# Fitting a minibinder to two helices and a tail

A surface rich in hydrocarbon offers a binder plenty to bury, but few directional interactions to hold it in register. This site, on an IrrE N-terminal-like domain-containing protein, posed that problem. It comprised two helical stretches, where aliphatic and aromatic side chains lay among polar ones, and a nonpolar tail at the end of the chain. The binder was a helical miniprotein of 74 residues.

Target sequence: MSEDALEYIALQWASRIRDRPLPDGLEGVYDVERNEIILSDRLSSIQRRCVLAHEISHAKHHDVGCKADAYTEQRADAEAARMLISQADYITAEILYGNDECAIARELNVMPWIIQAYKNWLHDSVAL

Starting binder sequence: EEKAVLSAIEEALRRNPKFSDSTLIAAILFLKDFASRDPDAKDLYRKLLRAILDNSDDPEIKESAREALKEVED

Predicted structure:
């Protein structure tokens, strides 16, 4: 999914997207009070797309801005992975590179943590 | 219709039948949509469900595969 398409989706849930300097280690945040997505202005294009997809989940669910809740963060990672990865593309990448998560991530043009989140979602979705 | 994906799965199974759980689960969920209208997809769906039973260490996914196999054999 292109960055333009992701920004269109984000604006269905958030009032605006802002690129700003953020403290070290903070790549993005959803401001529930202002209904805004804020992304670090230091992200690569791939990082920005992945972090934006993660923050879309917080905007969709109106999550309060603290990142202490592991469940809410795991949900955001899973929703980002499902948004960024098509099932068909994942299957073909796994067939080619199944033991090399970084190679799968490069093939699918996502950060490796998106691949891990997709795998976790698959294992949690056991209705075959 | 994703015949290219179906062909890739068939070729990969022929060369090396051992896939990770993640690959098998993703392929099974994809093939489930086609199994009712494509006999090759139905055959492959069954093969991958059996591969879960043969290769997975996860008892929950194995039980799901057993239940799914009963349903396609009815």
């Amino acid at each position: 999914m292109s960055e333009d398409a992701l920004e269109y989706i984000a604006l269905q849930w958030a009032s605006r997207i802002r690129d700003r300097p953020l403290p070290d280690g903070l790549e993005g945040v959803y401001d529930v009070e202002r209904n805004e997505i804020i992304l670090s202005d230091r992200l690569s294009s791939i990082q920005r797309r992945c972090v934006l997809a993660h923050e879309i989940s917080h905007a969709k669910h109106h999550d309060v801005g603290c990142k202490a809740d592991a469940y809410t963060e795991q949900r955001a990672d899973a929703e980002a992975a499902r948004m960024l990865i098509s099932q068909a593309d994942y299957i073909t990448a796994e067939i080619l590179y199944g033991n090399d998560e970084c190679a799968i991530a490069r093939e699918l043009n996502v950060m490796p943590w998106i691949i891990q989140a997709y795998k976790n979602w698959l294992h949690d979705s056991v209705a075959l | 219709e994703e015949k290219a994906v179906l062909s890739a799965i068939e070729e990969a199974l022929r060369r090396n039948p051992k896939f990770s759980d993640s690959t098998l689960i993703a392929a099974i969920l994809f093939l489930k949509d086609f199994a009712s209208r494509d006999p090759d997809a139905k055959d492959l769906y069954r093969k991958l469900l059996r591969a879960i039973l043969d290769n997975s260490d996860d008892p929950e996914i194995k039980e799901s595969a057993r239940e799914a196999l009963k349903e396609v054999e009815d």

All structures and outcomes described here were computed, and no affinity was measured.

At the start, the binder's first helix laid Val5, Ile9 and Ala12 against the target's Ala88, Ile91 and Ile95. Its second helix reached both target helices and the tail, while its third and fourth helices helped enclose the target's last residue, Leu128. Each mutant was made from, and compared with, the best design so far, called the incumbent. All mutations were in the binder.

## 1. Ile61Ala

Ile61Ala made the modelled interaction much weaker, and the starting design remained the incumbent. In the binder's fourth helix, Ile61 had rested against Val126 of the target's tail. The alanine mutant gave no reliable bound structure, so its contacts could not be read. Cutting a branched side chain back to a methyl group may have removed support for the tail or loosened the binder's own packing.

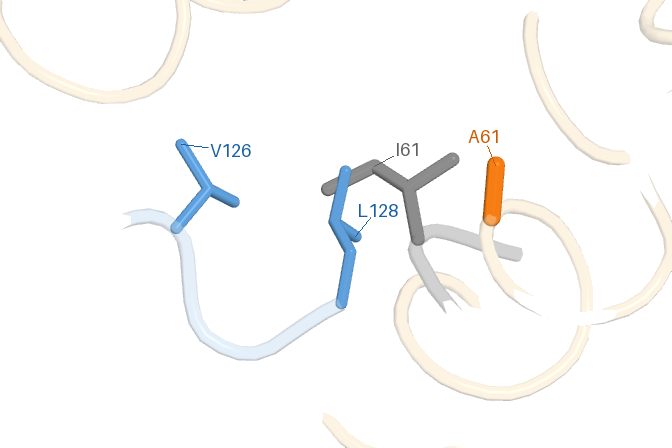
Ile61Ala near target Val126 and Leu128, with the old side chain in gray, the new one in orange and target residues in blue. These views use one predicted model apiece and draw its polar contacts as dashes; only those that persist from model to model count as bonds in the text.

## 2. Val5Trp

With Val5Trp, computed binding went down sharply, and the mutation was discarded. Like the valine in the first helix, the tryptophan touched target Ala88 and Ile91, and it added a hydrogen bond to Thr92. Other contacts shifted, however. Binder Ala12 left target Ile95, Ala26 left Leu122 and Ile28 left Leu128, while binder Ser22, Thr23 and Phe30 found new partners. The bulky indole probably forced the binder to sit differently, at a cost that its hydrogen bond did not repay.

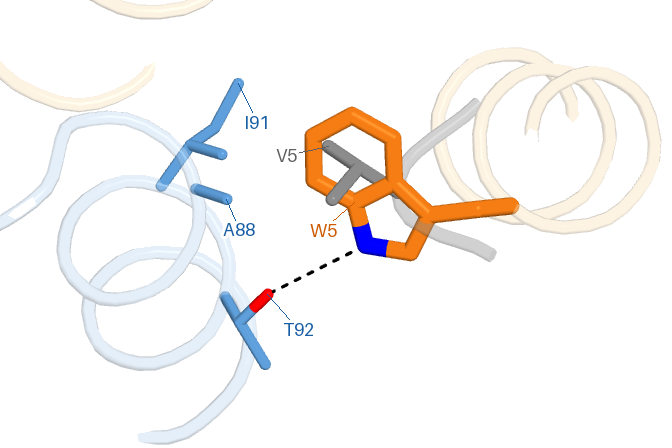
Val5Trp with target Ala88, Ile91 and Thr92.

## 3. Ile61Glu

Ile61Glu was predicted to impair binding severely and was not kept. The glutamate lost the isoleucine's contact with target Val126 and found no lasting replacement. Binder Leu49 and Ser64 also lost, respectively, their packing and hydrogen bond with target Leu128, and Ser22 lost its hydrogen bond to target His123. A carboxylate is costly to bury beside hydrocarbon. Together with the alanine mutant, this suggested that position 61 needed a side chain both sizeable and nonpolar.

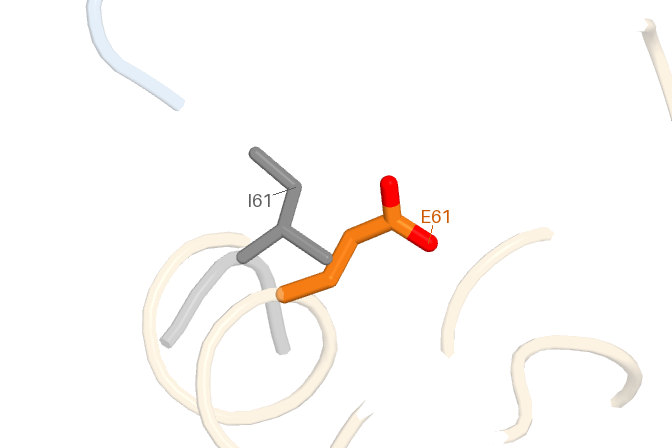
Ile61Glu, with the old binder laid onto the new pose and no target residue close enough to be drawn.

## 4. Ile9Val

Predicted affinity decreased greatly with Ile9Val, leaving the incumbent unchanged. Ile9, in the first helix, had packed against target Ile91. Valine is shorter by only one carbon, yet the mutant could not be placed on the target with confidence. The starting interface may have had little packing to spare, although no contacts were available to test that explanation.

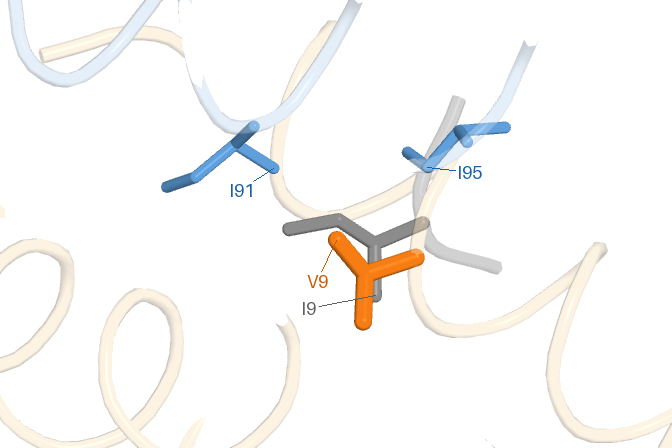
Ile9Val beside target Ile91 and Ile95.

## 5. Leu29Gln

Leu29Gln weakened the modelled interaction and was set aside. From the second helix, the leucine had packed against target Leu128. The glutamine instead formed a hydrogen bond to the backbone of target Ser125. This was probably a poor trade, because an amide must give up bonds to water to make such a contact, whereas burying leucine is favorable in itself.

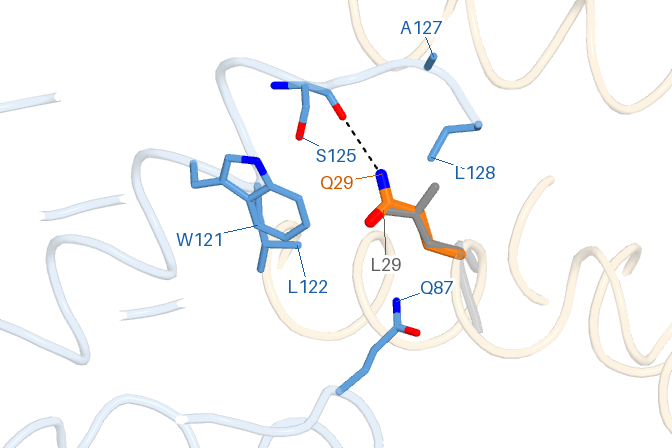
Leu29Gln among target Gln87, Trp121, Leu122, Ser125, Ala127 and Leu128.

## 6. Thr23Leu

Thr23Leu produced a large increase in predicted affinity, and this mutant became the incumbent. Near the start of the second helix, the threonine had touched target Glu94 and hydrogen-bonded to it. Leucine gave up that bond but still lay against Glu94, and it extended to target Ile91 and Ile95. Binder Ser22 also gained a contact with target Lys119.

The likely explanation was that covering the two isoleucines was worth more than a hydrogen bond that water could supply equally well. Even glutamate has methylene groups against which a leucine can pack. Leucine also favors a helix more than threonine does, which may have helped.

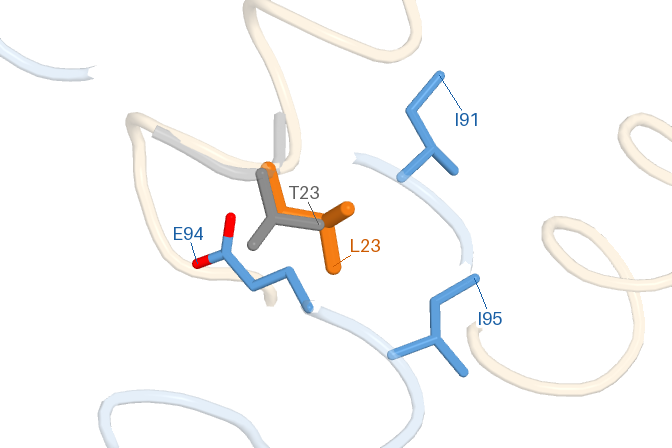
Thr23Leu with target Ile91, Glu94 and Ile95.

## 7. Ala26Val

Computed binding went up again with Ala26Val, which joined Leu23 in the new incumbent. The alanine, on the second helix, had touched target Tyr90 and Leu122. Valine retained those contacts and added Gln87, Ile91 and Tyr118, engaging both target helices more fully. Its extra methyl groups appeared to fill space that alanine had left empty. Binder Ile25 gained contact with target Val126, while Leu23 slipped away from target Ile95 and Lys32 from target Leu128.

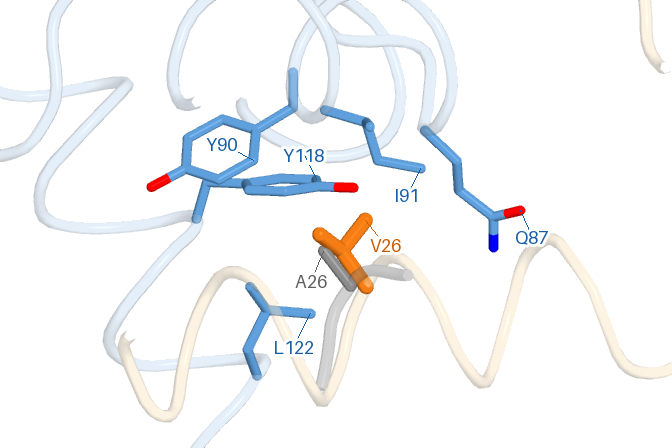
Ala26Val amid target Gln87, Tyr90, Ile91, Tyr118 and Leu122.

## 8. Ala27Ile

Ala27Ile lowered predicted affinity, so the incumbent stood. The alanine, next along the second helix, had only grazed target Ile91, and isoleucine packed against it more fully. Meanwhile, binder Val26 lost target Tyr118, and both Ile28 and Leu49 lost target Leu128. The larger side chain may have acted as a wedge, making one local contact while lifting the binder away elsewhere.

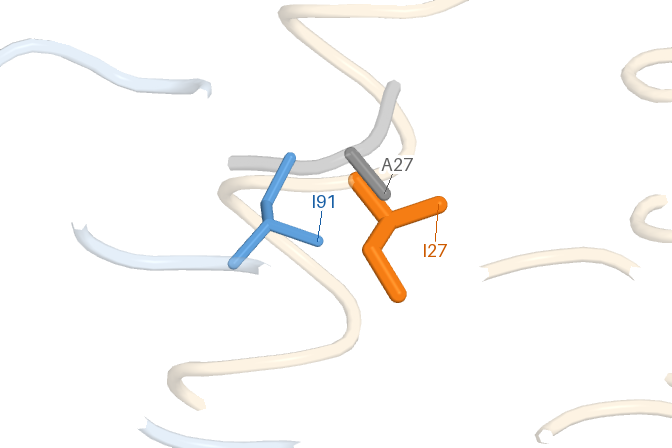
Ala27Ile next to target Ile91.

## 9. Glu60Asn

Glu60Asn left computed binding essentially unchanged and was not adopted. Although it neighbored Ile61 in the fourth helix, position 60 made no persistent contact with the target as either residue. Adjacent side chains in a helix point roughly 100 degrees apart, so one can serve an interface while the next faces away.

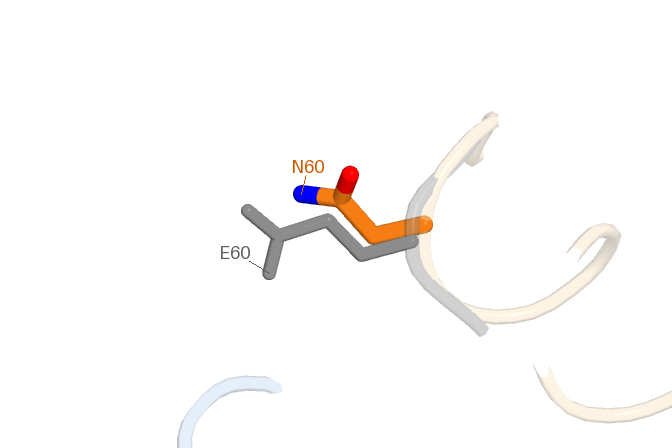
Glu60Asn, with no target residue near enough to be drawn.

## 10. Asp74Ser

The modelled interaction was about as strong with Asp74Ser as without it, and aspartate was retained. Neither side chain, at the binder's C-terminus, engaged the target consistently. Binder Val5 lost its contact with target Ala88, a distant change with no evident cause or cost.

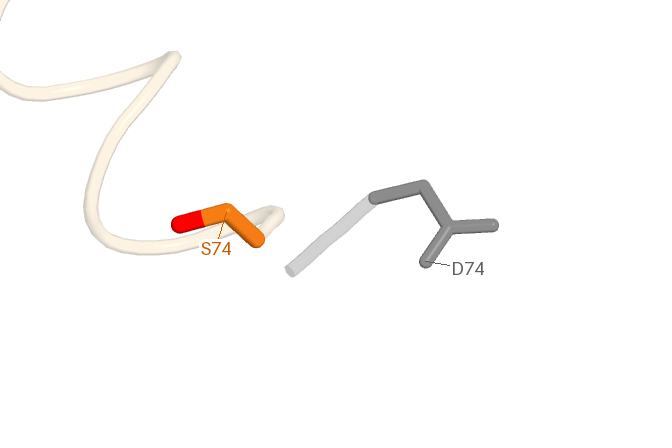
Asp74Ser, with the old binder laid onto the new pose and no target residue within drawing range.

## 11. Ser64Leu

Ser64Leu was predicted to impair binding and was dropped. The serine, in the fourth helix, had packed against target Leu128 and hydrogen-bonded to its backbone. Leucine did neither and merely brushed target Val126. Binder Leu23 regained target Ile95, but Ile28 lost Leu128, Leu29 lost Val126 and Val26 lost Tyr118. Either the missing hydrogen bond or the added bulk could have been responsible, and this mutant alone could not distinguish them.

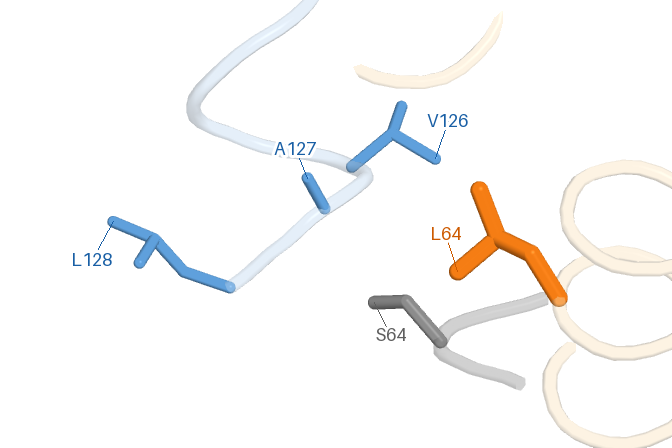
Ser64Leu beside target Val126, Ala127 and Leu128.

## 12. Ser64Ala

Ser64Ala made little difference to predicted affinity, and the incumbent kept its serine. Alanine could not form the hydrogen bond, but it still packed against target Leu128. Binder Lys32 gained contact with that leucine as Ile61 lost it, and Leu23 reached target Ile95. The hydrogen bond thus appeared dispensable, which pointed to size as the trouble with Ser64Leu. A small residue here seemed to leave room for the target's tail.

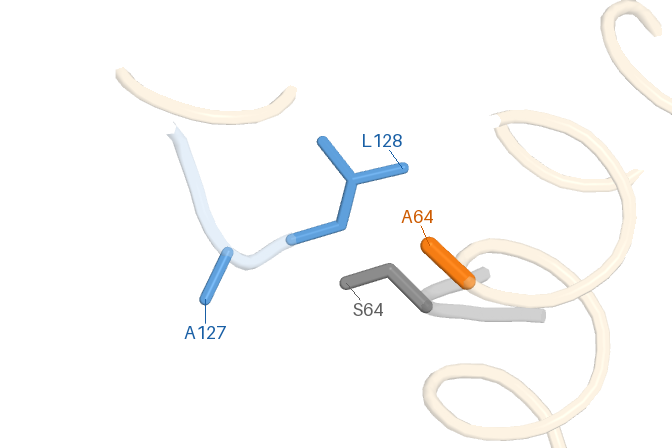
Ser64Ala with target Ala127 and Leu128.

## 13. Ile9Val

Made in the incumbent carrying Leu23 and Val26, Ile9Val left the modelled interaction about level and was not carried forward. Where isoleucine had packed against target Ile91, valine only skimmed Ile91 and Ile95. Binder Phe30 gained a contact with target Ala88.

The same mutation had been very damaging in the starting design. Leu23 and Val26 both touched target Ile91, and together they may have made Ile9 less necessary. The effect of a mutation depended on the sequence around it.

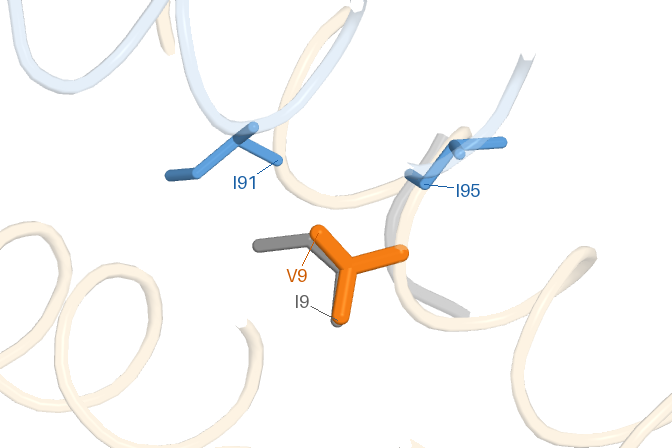
Ile9Val in the later background, near target Ile91 and Ile95.

## 14. Pro17Lys

Computed binding held steady with Pro17Lys, and the proline stayed. In the loop between the first two helices, proline had made no regular contact with the target. Lysine lay against target Ile95 and hydrogen-bonded to its backbone, while binder Ala27 packed onto target Ile91. Contacts at an exposed edge may yield little once a flexible side chain has been immobilized and partly stripped of water.

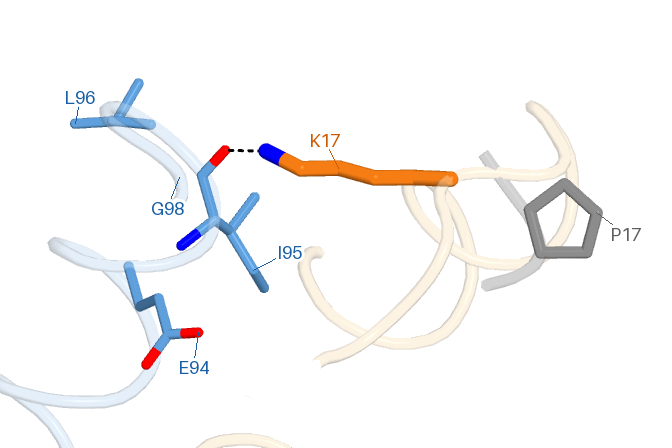
Pro17Lys, with the old binder laid onto the new pose, near target Glu94, Ile95, Leu96 and Gly98.

## 15. Val26Asn

Val26Asn sent computed binding steeply down and was rejected. Asparagine touched the same target residues as valine and added hydrogen bonds to Tyr118 and the backbone of Gln87. Binder Phe30 lost target Gln87, while Leu23 regained target Ile95. The contacts alone did not explain so large a decline. Most plausibly, burying an amide in this largely nonpolar pocket cost more than its hydrogen bonds returned.

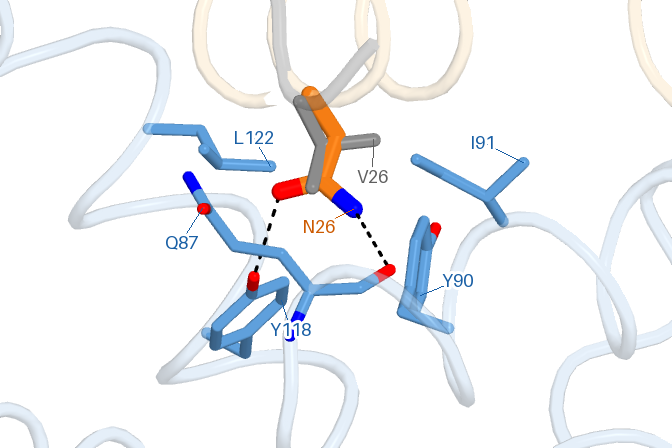
Val26Asn among target Gln87, Tyr90, Ile91, Tyr118 and Leu122.

## 16. Val26Ile

The modelled interaction also became far weaker with Val26Ile, so valine remained. No dependable complex emerged to compare with the fit of valine between the target helices. Because isoleucine is nonpolar and branched like valine, its extra carbon was the likely obstacle. The series suggested a narrow pocket that alanine underfilled, isoleucine overfilled and asparagine mismatched in polarity.

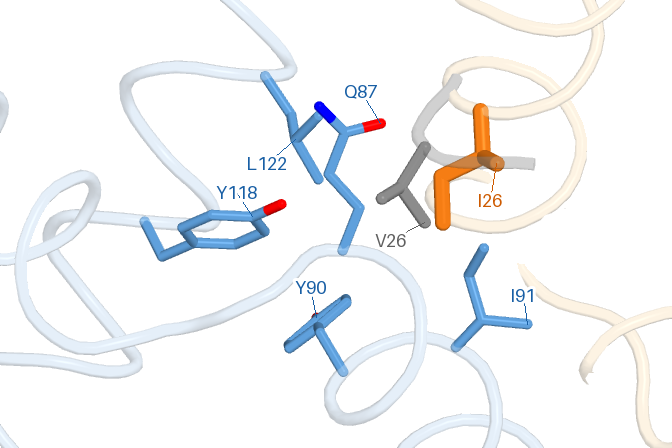
Val26Ile with target Gln87, Tyr90, Ile91, Tyr118 and Leu122.

## 17. Val5Leu

Predicted affinity scarcely moved with Val5Leu, which was not retained. Leucine preserved the valine's contacts with target Ala88 and Ile91, although binder Phe30 lost target Gln87. This position seemed to accept a modest increase in size. Tryptophan had fared much worse, but it had been tried in the starting design, so the comparison was imperfect.

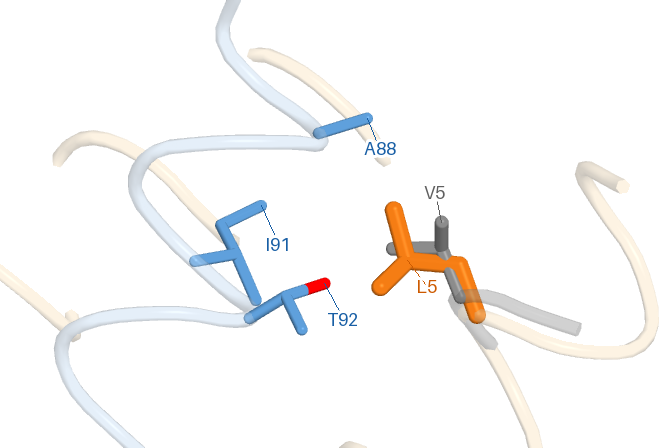
Val5Leu beside target Ala88, Ile91 and Thr92.

## 18. Ile25Val

Ile25Val had no appreciable effect on computed binding, and the incumbent was unchanged. From the second helix, valine reached target Leu122 and Val126 just as isoleucine had. Binder Ile61 shifted its contact from target Leu128 to His123. The additional carbon of Ile25 apparently contributed little.

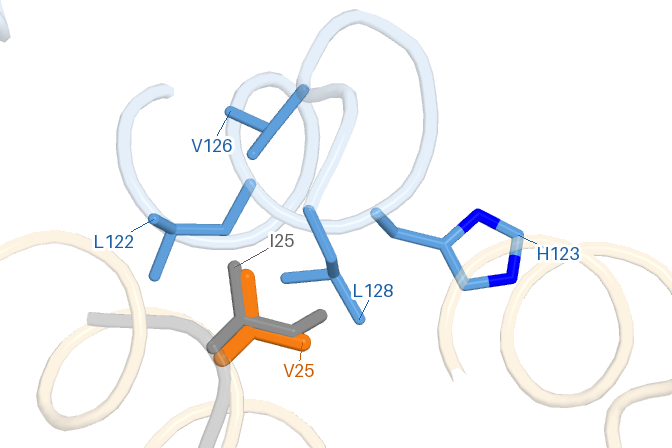
Ile25Val with target Leu122, His123, Val126 and Leu128.

## The resulting design

The best design was Thr23Leu+Ala26Val. Its interface was modelled with confidence, and it was predicted to bind far better than the starting design.

Final binder sequence: EEKAVLSAIEEALRRNPKFSDSLLIVAILFLKDFASRDPDAKDLYRKLLRAILDNSDDPEIKESAREALKEVED

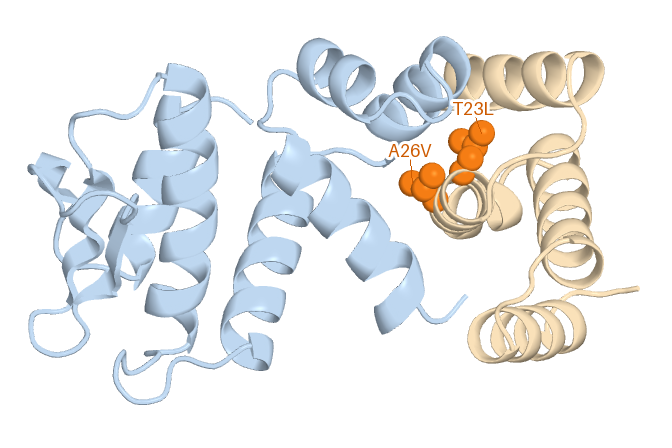
The final complex, with the target in pale blue, the binder in pale orange and the side chains that differ from the start as orange spheres.

## What the target wanted

The predictions favored closely fitted nonpolar side chains on the binder's second helix. Leucine suited position 23, against target Ile91 and Glu94. Valine was the best residue tried at position 26, between target Gln87, Tyr90, Ile91, Tyr118 and Leu122, while neighboring position 27 did better as alanine than as isoleucine. Medium aliphatic residues sufficed at positions 5, 9 and 25, although valine at 9 was tolerated only in the improved background.

Around the target's Val126 and Leu128, the predictions favored substantial hydrophobic residues at binder positions 29 and 61, and a small serine or alanine at 64. Binder Ile28, Leu49 and Ala68 also lined the tail, and Phe30 covered target Gln87 and Ile91, but none of these was varied. The substitutions tried at positions 17, 60 and 74 mattered little.

The changes to avoid were excess bulk at positions 5, 26, 27 and 64, polar or charged groups at 26, 29 and 61, and truncation to alanine at 61. No mutation that gave the altered residue a new hydrogen bond improved predicted binding. The models favored filling the available nonpolar space without exceeding it.